# Substitutions in a minibinder against a redoxin domain protein

The target was a redoxin domain-containing protein from Actinomycetota.

Target sequence: MLQPGDRIPDAQVWTAPREPPVTLVEALVGADLTLLCFYPFDWSRTCTNEVFLLRDRRSDLERVGIRPVAISRDSPWSHEAWAMTLGVDDVPLLSDWSGEATRGFGVARELYGMAGVPDRCAFLIAGDTVRASWYLGSELPDIDAVIAAASSLSP

Starting binder sequence: GYREAIQEVIDFVDEYLEDEGIKEEFLSMLEDVRDGKVEDPEEAMMYLIFQAQQIPETQPDDLIFHLILKLGKALRMIQEEQ

Predicted complex (target, then binder):
Amino acid sequence: MLQPGDRIPDAQVWTAPREPPVTLVEALVGADLTLLCFYPFDWSRTCTNEVFLLRDRRSDLERVGIRPVAISRDSPWSHEAWAMTLGVDDVPLLSDWSGEATRGFGVARELYGMAGVPDRCAFLIAGDTVRASWYLGSELPDIDAVIAAASSLSP
Amino acid sequence: GYREAIQEVIDFVDEYLEDEGIKEEFLSMLEDVRDGKVEDPEEAMMYLIFQAQQIPETQPDDLIFHLILKLGKALRMIQEEQ
């Protein structure tokens, strides 16, 4: 699992169906800080609650310069369908369809007989550098802890 | 209810999915879920969503999106009844 000070991998991610992938760094452009949340699967109850948490706390995160972004190995087709079903359009869902980001962050696990599935982990990223990381397991991100970590990084 | 949502997926797969082997696999499991023959219907639906994501992009425009959307809606109804 990547640690504070580590650079994020030069991984391909998909932001939409039928579009070519971009690098993860390119996908994160436009925010001072990104809270990148790995989750195992679209459509699960826990992952649904995580996306709702990020949506509900988005304004608090943005107040300190953090953009929440969720990432899984699901295809961009699944992400688009899931976001539509949830009625969520303000939390970006990145597709690590190739598995490059999951592998490069060191968060891969086996789940339901499937290899290379991301464990639930969150990363606070500035540019291409990890500033904080959390292993979450079965728990959702502690948004207050994330905000506190961001505040300690810059006045 | 969720049985009507599953029937909608069955009808979609039967009409639009071109690969006969994939079609038969999807229909068989969907019919079993609809008919209450599956021990864990939530797990079965999540499996089908995972398998749908493995279908090649050579299918007609938005086929994969619509299949996943219909499977996902049925799954959420199952989850809400659980």

Every structure and outcome here reflects a computer model's view of the interface, not a laboratory measurement.

## Candidate 1: P56->L and D61->E

Introducing P56->L and D61->E gave tighter predicted binding. Binder loop residue P56 had made no steady contact, whereas leucine packed against target W77 and W97. In helix 4, E61 retained the salt bridge to target R18 and also reached W77. Covering these tryptophans plausibly helped, though neither substitution was tested alone. This became the working design.

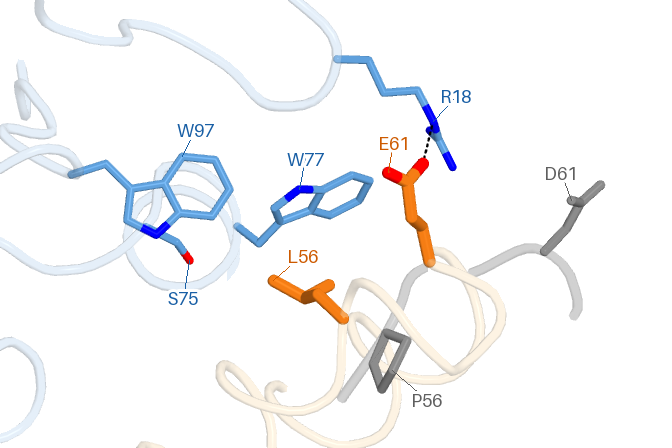
P56->L and D61->E near target R18, W77 and W97 (blue), with old side chains in gray, laid onto the new pose, and new ones in orange. Throughout, dashed lines are the polar contacts of just the one model drawn; only those that persist from model to model count as bonds in the text.

## Candidate 2: D62->E

All told, the D62->E variant was predicted to bind about as well as the working design. Aspartate in binder helix 4 had formed a salt bridge with target R18, which the longer glutamate only grazed. Neighboring E61 may have compensated. D62 stayed.

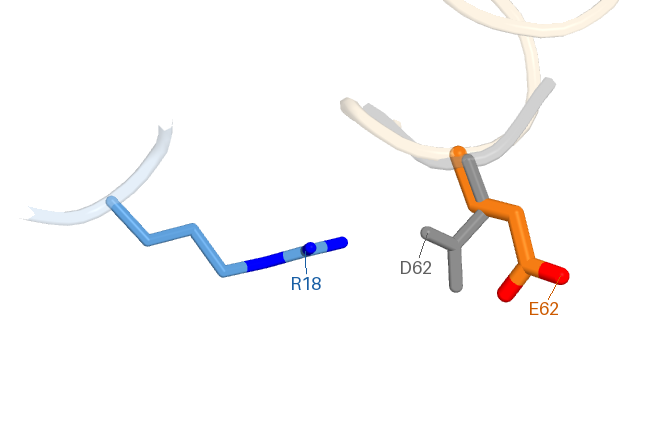
D62->E beside target R18.

## Candidate 3: F65->L

Relative to the working design, F65->L made a poorer predicted binder. The phenylalanine in binder helix 4 had lain across target W77, E80 and A81, but leucine reached only W77. A broad ring apparently covered this helical surface better, and F65 was retained.

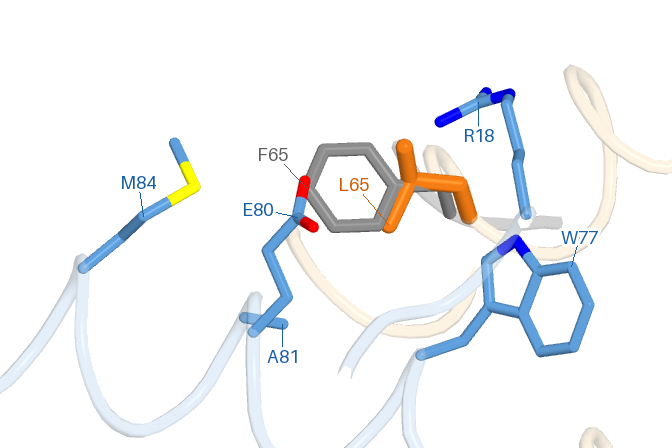
F65->L with target W77, E80, A81 and M84.

## Candidate 4: E42->P

What E42->P produced was weaker predicted binding. The glutamate in binder helix 3 had formed a salt bridge with target R45, while proline made no lasting contact. Proline also lacks a backbone NH and may have disturbed the helix. It was dropped.

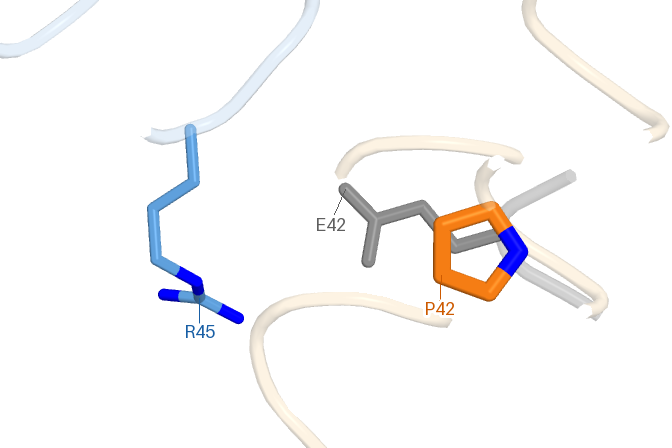
E42->P near target R45.

## Candidate 5: I68->T and R76->Q

The form carrying I68->T and R76->Q gripped the target far less tightly in the prediction. In binder helix 4, I68 had rested against target S78, and R76 against T85 and L86. Both replacements offered less nonpolar surface, but the complex could not be modelled reliably, so the cause remained uncertain. Both were discarded.

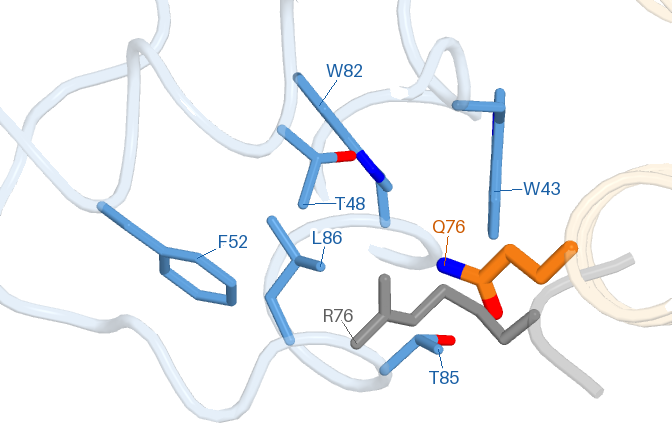
R76->Q with target W43, T48, T85 and L86.

## Candidate 6: L69->Y and Q79->V

Introducing L69->Y and Q79->V gave much looser predicted binding. In binder helix 4, L69 had packed against target A81, while Q79 had hydrogen-bonded to the backbone of target W43 and, through its own backbone, to R45. Tyrosine might have crowded A81, and valine's side chain cannot hydrogen-bond. No trustworthy pose emerged to test either idea, and neither substitution was kept.

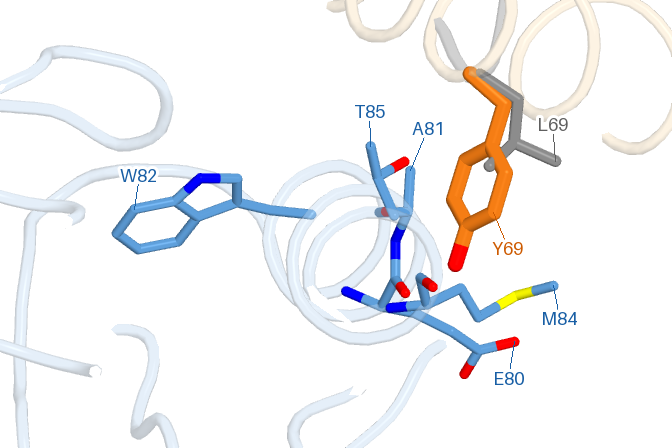
L69->Y laid onto the earlier design's pose, near target A81, M84 and T85.

## Candidate 7: M46->L and H66->L

All told, the variant with M46->L and H66->L was predicted to bind more strongly. In binder helix 3, methionine had touched target F41 and S44; leucine touched W43 and S44, and binder I68 also gained contact with W43. Position 66, in helix 4, made no steady target contact in either form. Better packing around W43 may have helped, though an indirect contribution from L66 remained possible. Both entered the working design.

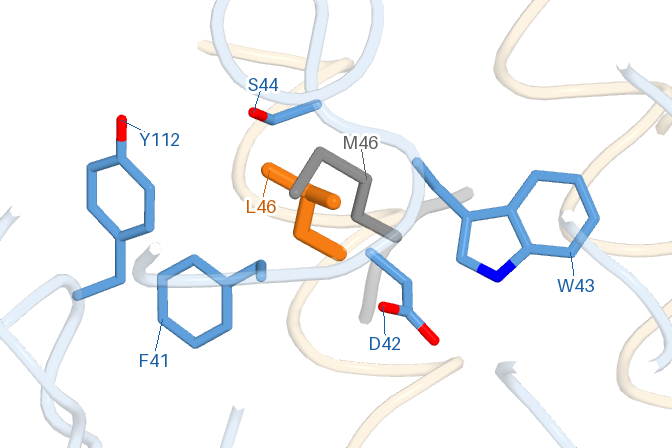
M46->L with target F41, W43 and S44.

## Candidate 8: Q53->T and E61->K

Relative to the working design, Q53->T with E61->K made a much poorer predicted binder. Q53, in binder helix 3, had hydrogen-bonded to target D74 and S75. The shorter threonine lost those bonds, instead packing against S75 and making a backbone hydrogen bond to target W97. Binder K61 still touched W77 but replaced the salt bridge to R18 with a like charge. Either loss could have mattered, and the pair was rejected.

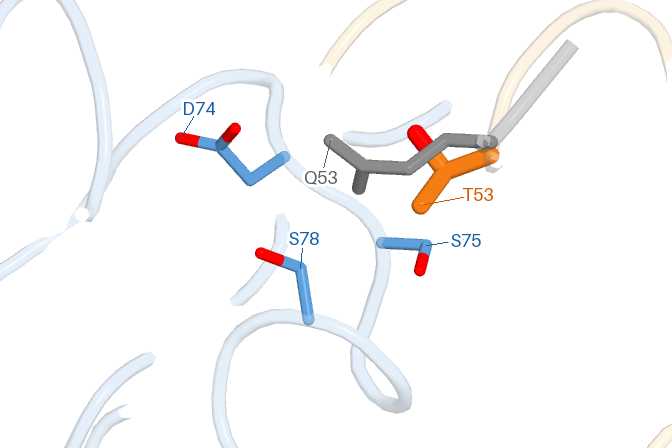
Q53->T with target D74, S75 and S78.

## Candidate 9: L46->Y and Y47->F

What L46->Y and Y47->F produced, in binder helix 3, was far weaker predicted binding. Y46 added contacts with target F41 and Y112, while F47 lost tyrosine's faint contact with Y112 and M114. Elsewhere, binder L69 and R76 gained packing, but E42, Q53 and I68 each lost an interaction. The bulky new ring may have shifted the binder, although F47 could have contributed. Neither was carried forward.

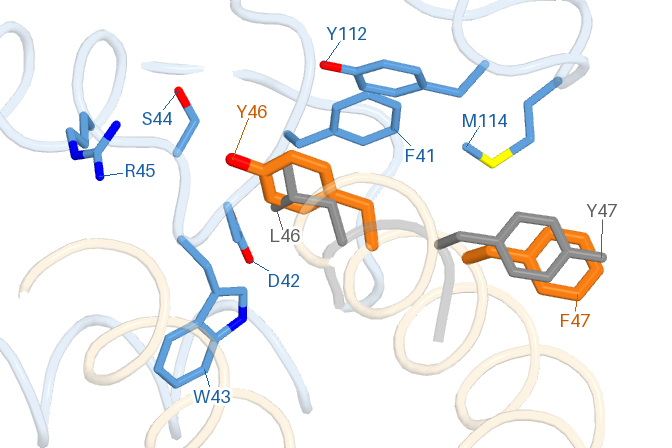
L46->Y and Y47->F with target F41, W43, S44, Y112 and M114.

## Candidate 10: Q53->F and R76->I

The form with Q53->F and R76->I was expected to grip the target far less tightly. Phenylalanine could not reproduce the hydrogen bonds from binder Q53 to target D74 and S75, whereas binder R76 had by then only brushed the target. That cast suspicion on position 53, but the pair yielded no dependable pose to confirm it. The working design stood.

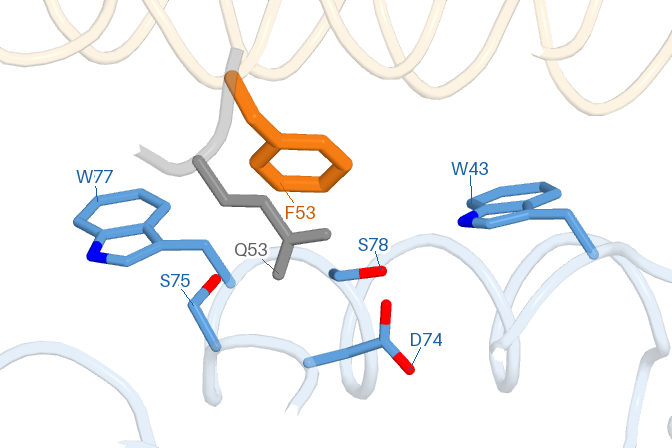
Q53->F with target D74, S75 and S78.

## Candidate 11: L46->I

Introducing L46->I gave tighter predicted binding. Binder position 46 kept its contact with target S44 and exchanged W43 for F41 and Y112, while binder F65 lost touch with target M84. Since the two side chains are isomers, shape was the likely reason: isoleucine seemed to reach these aromatics without tyrosine's bulk. I46 joined the working design.

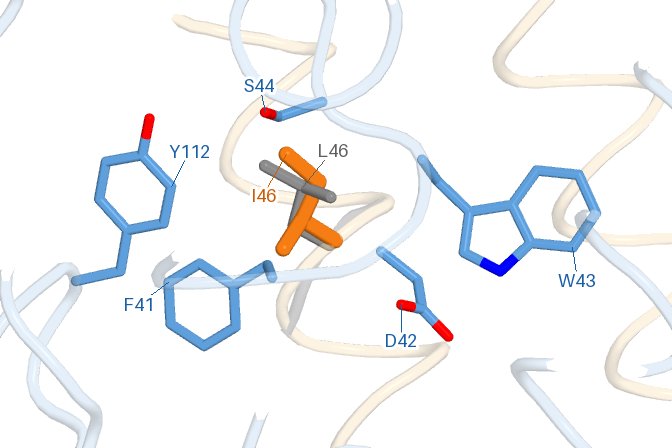
L46->I with target F41, W43, S44 and Y112.

## Candidate 12: F65->V

All told, the F65->V variant was predicted to bind much more weakly. Like leucine earlier, valine in binder helix 4 kept target W77 but lost E80 and A81. Binder I68 also lost contact with target S78. Valine is smaller still and less suited to helices, which may explain the steeper penalty. F65 stayed.

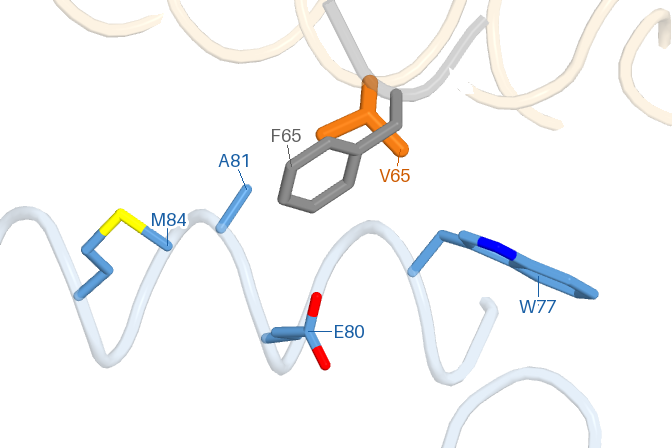
F65->V with target W77, E80 and A81.

## Candidate 13: D62->E

Relative to the current working design, D62->E made a poorer predicted binder, although it had been neutral in candidate 2. This time the binder's glutamate preserved the salt bridge to target R18, so the contacts did not explain the decline. Aspartate was retained.

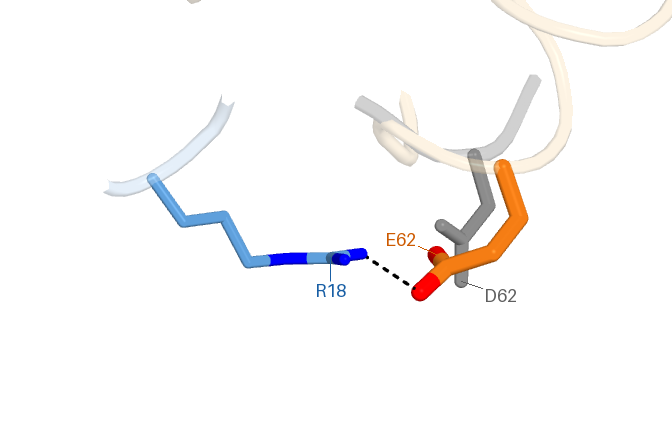
D62->E and target R18.

## Candidate 14: F50->W

What F50->W produced was tighter predicted binding. Phenylalanine in binder helix 3 had packed against target F41, M114 and V117. Tryptophan preserved these contacts and extended to R73 and D74, although binder Q53 stopped packing against S75. The larger ring probably filled this mixed nonpolar and charged site more completely. W50 entered the working design.

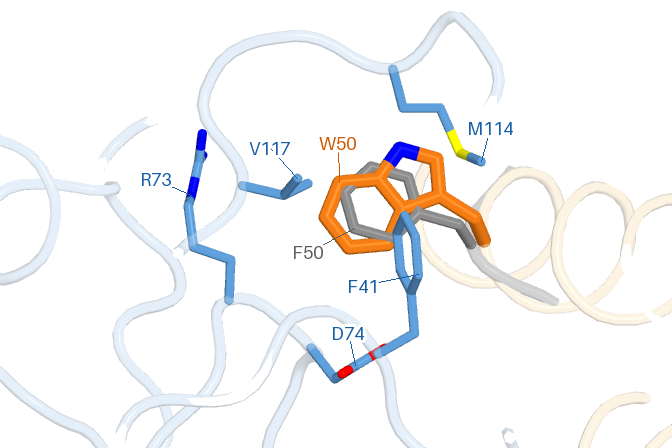
F50->W with target F41, R73, D74, M114 and V117.

## Candidate 15: E42->D and I49->N

The form with E42->D and I49->N, both in binder helix 3, gripped the target far less tightly in the model. The shorter D42 lost glutamate's hydrogen bond to the backbone of target R45. Isoleucine had packed against target W43, which polar N49 scarcely reached, and binder W50 lost contact with D74 and V117. Either substitution could have loosened the helix's seating, and both were dropped.

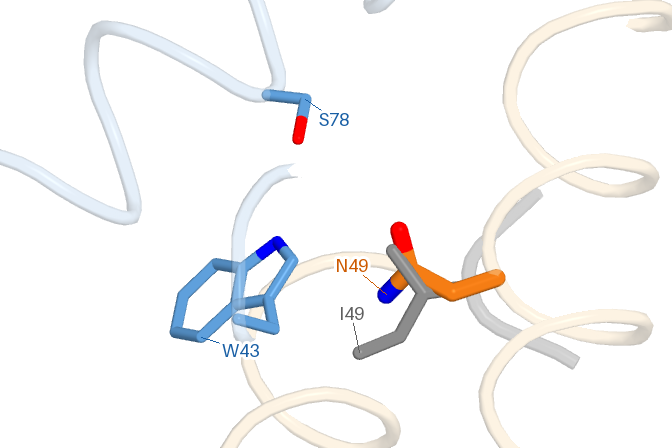
I49->N with target W43 and S78.

## Candidate 16: Q59->E

Introducing Q59->E left predicted binding about the same. This binder loop position made no steady target contact with either side chain, so the added charge presumably had no partner. Q59 stayed.

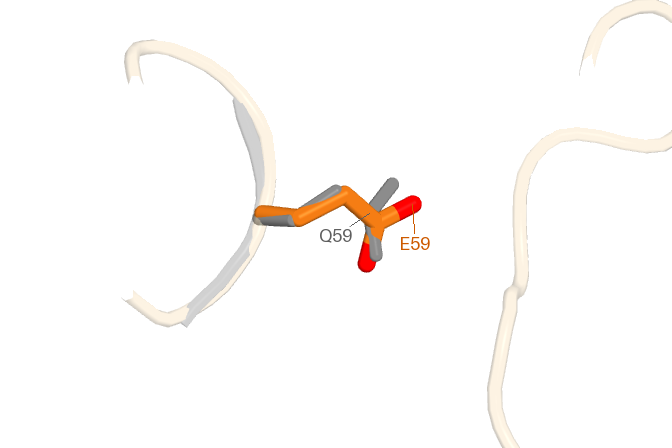
Q59->E, with no target residue close enough to be drawn.

## The final design and what the target wants

The best design was candidate 14, carrying M46->I, F50->W, P56->L, D61->E and H66->L. It had a confidently modelled interface and was predicted to bind far better than the starting design.

Final binder sequence: GYREAIQEVIDFVDEYLEDEGIKEEFLSMLEDVRDGKVEDPEEAMIYLIWQAQQILETQPEDLIFLLILKLGKALRMIQEEQ

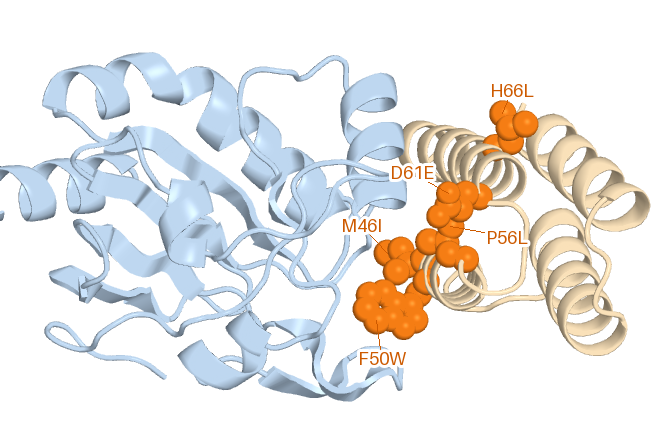
The final complex, with the target in pale blue, the binder in pale orange and side chains that differ from the start as orange spheres.

The predictions favored nonpolar side chains matched in size and shape to each patch. Single substitutions gave the clearest evidence: isoleucine at binder position 46 against target F41 and Y112, tryptophan at 50 between target F41, R73, D74, M114 and V117, and phenylalanine at 65 across target W77, E80 and A81. Binder I49, I68 and L75 covered target W43, and L56 covered W77 and W97, though their individual contributions were not isolated.

The favored designs also kept polar partners: binder E42 for target R45, Q53 for D74 and S75, E61 and D62 for R18, and Q79 for the W43 backbone and R45.

The predictions argued against smaller aliphatic residues at binder position 65, proline at 42 and, less consistently, glutamate at 62. Paired substitutions suggested, more tentatively, avoiding tyrosine at 46, polar residues at 49 or 68, a positive charge facing target R18, and the loss of either glutamine at 53 or 79.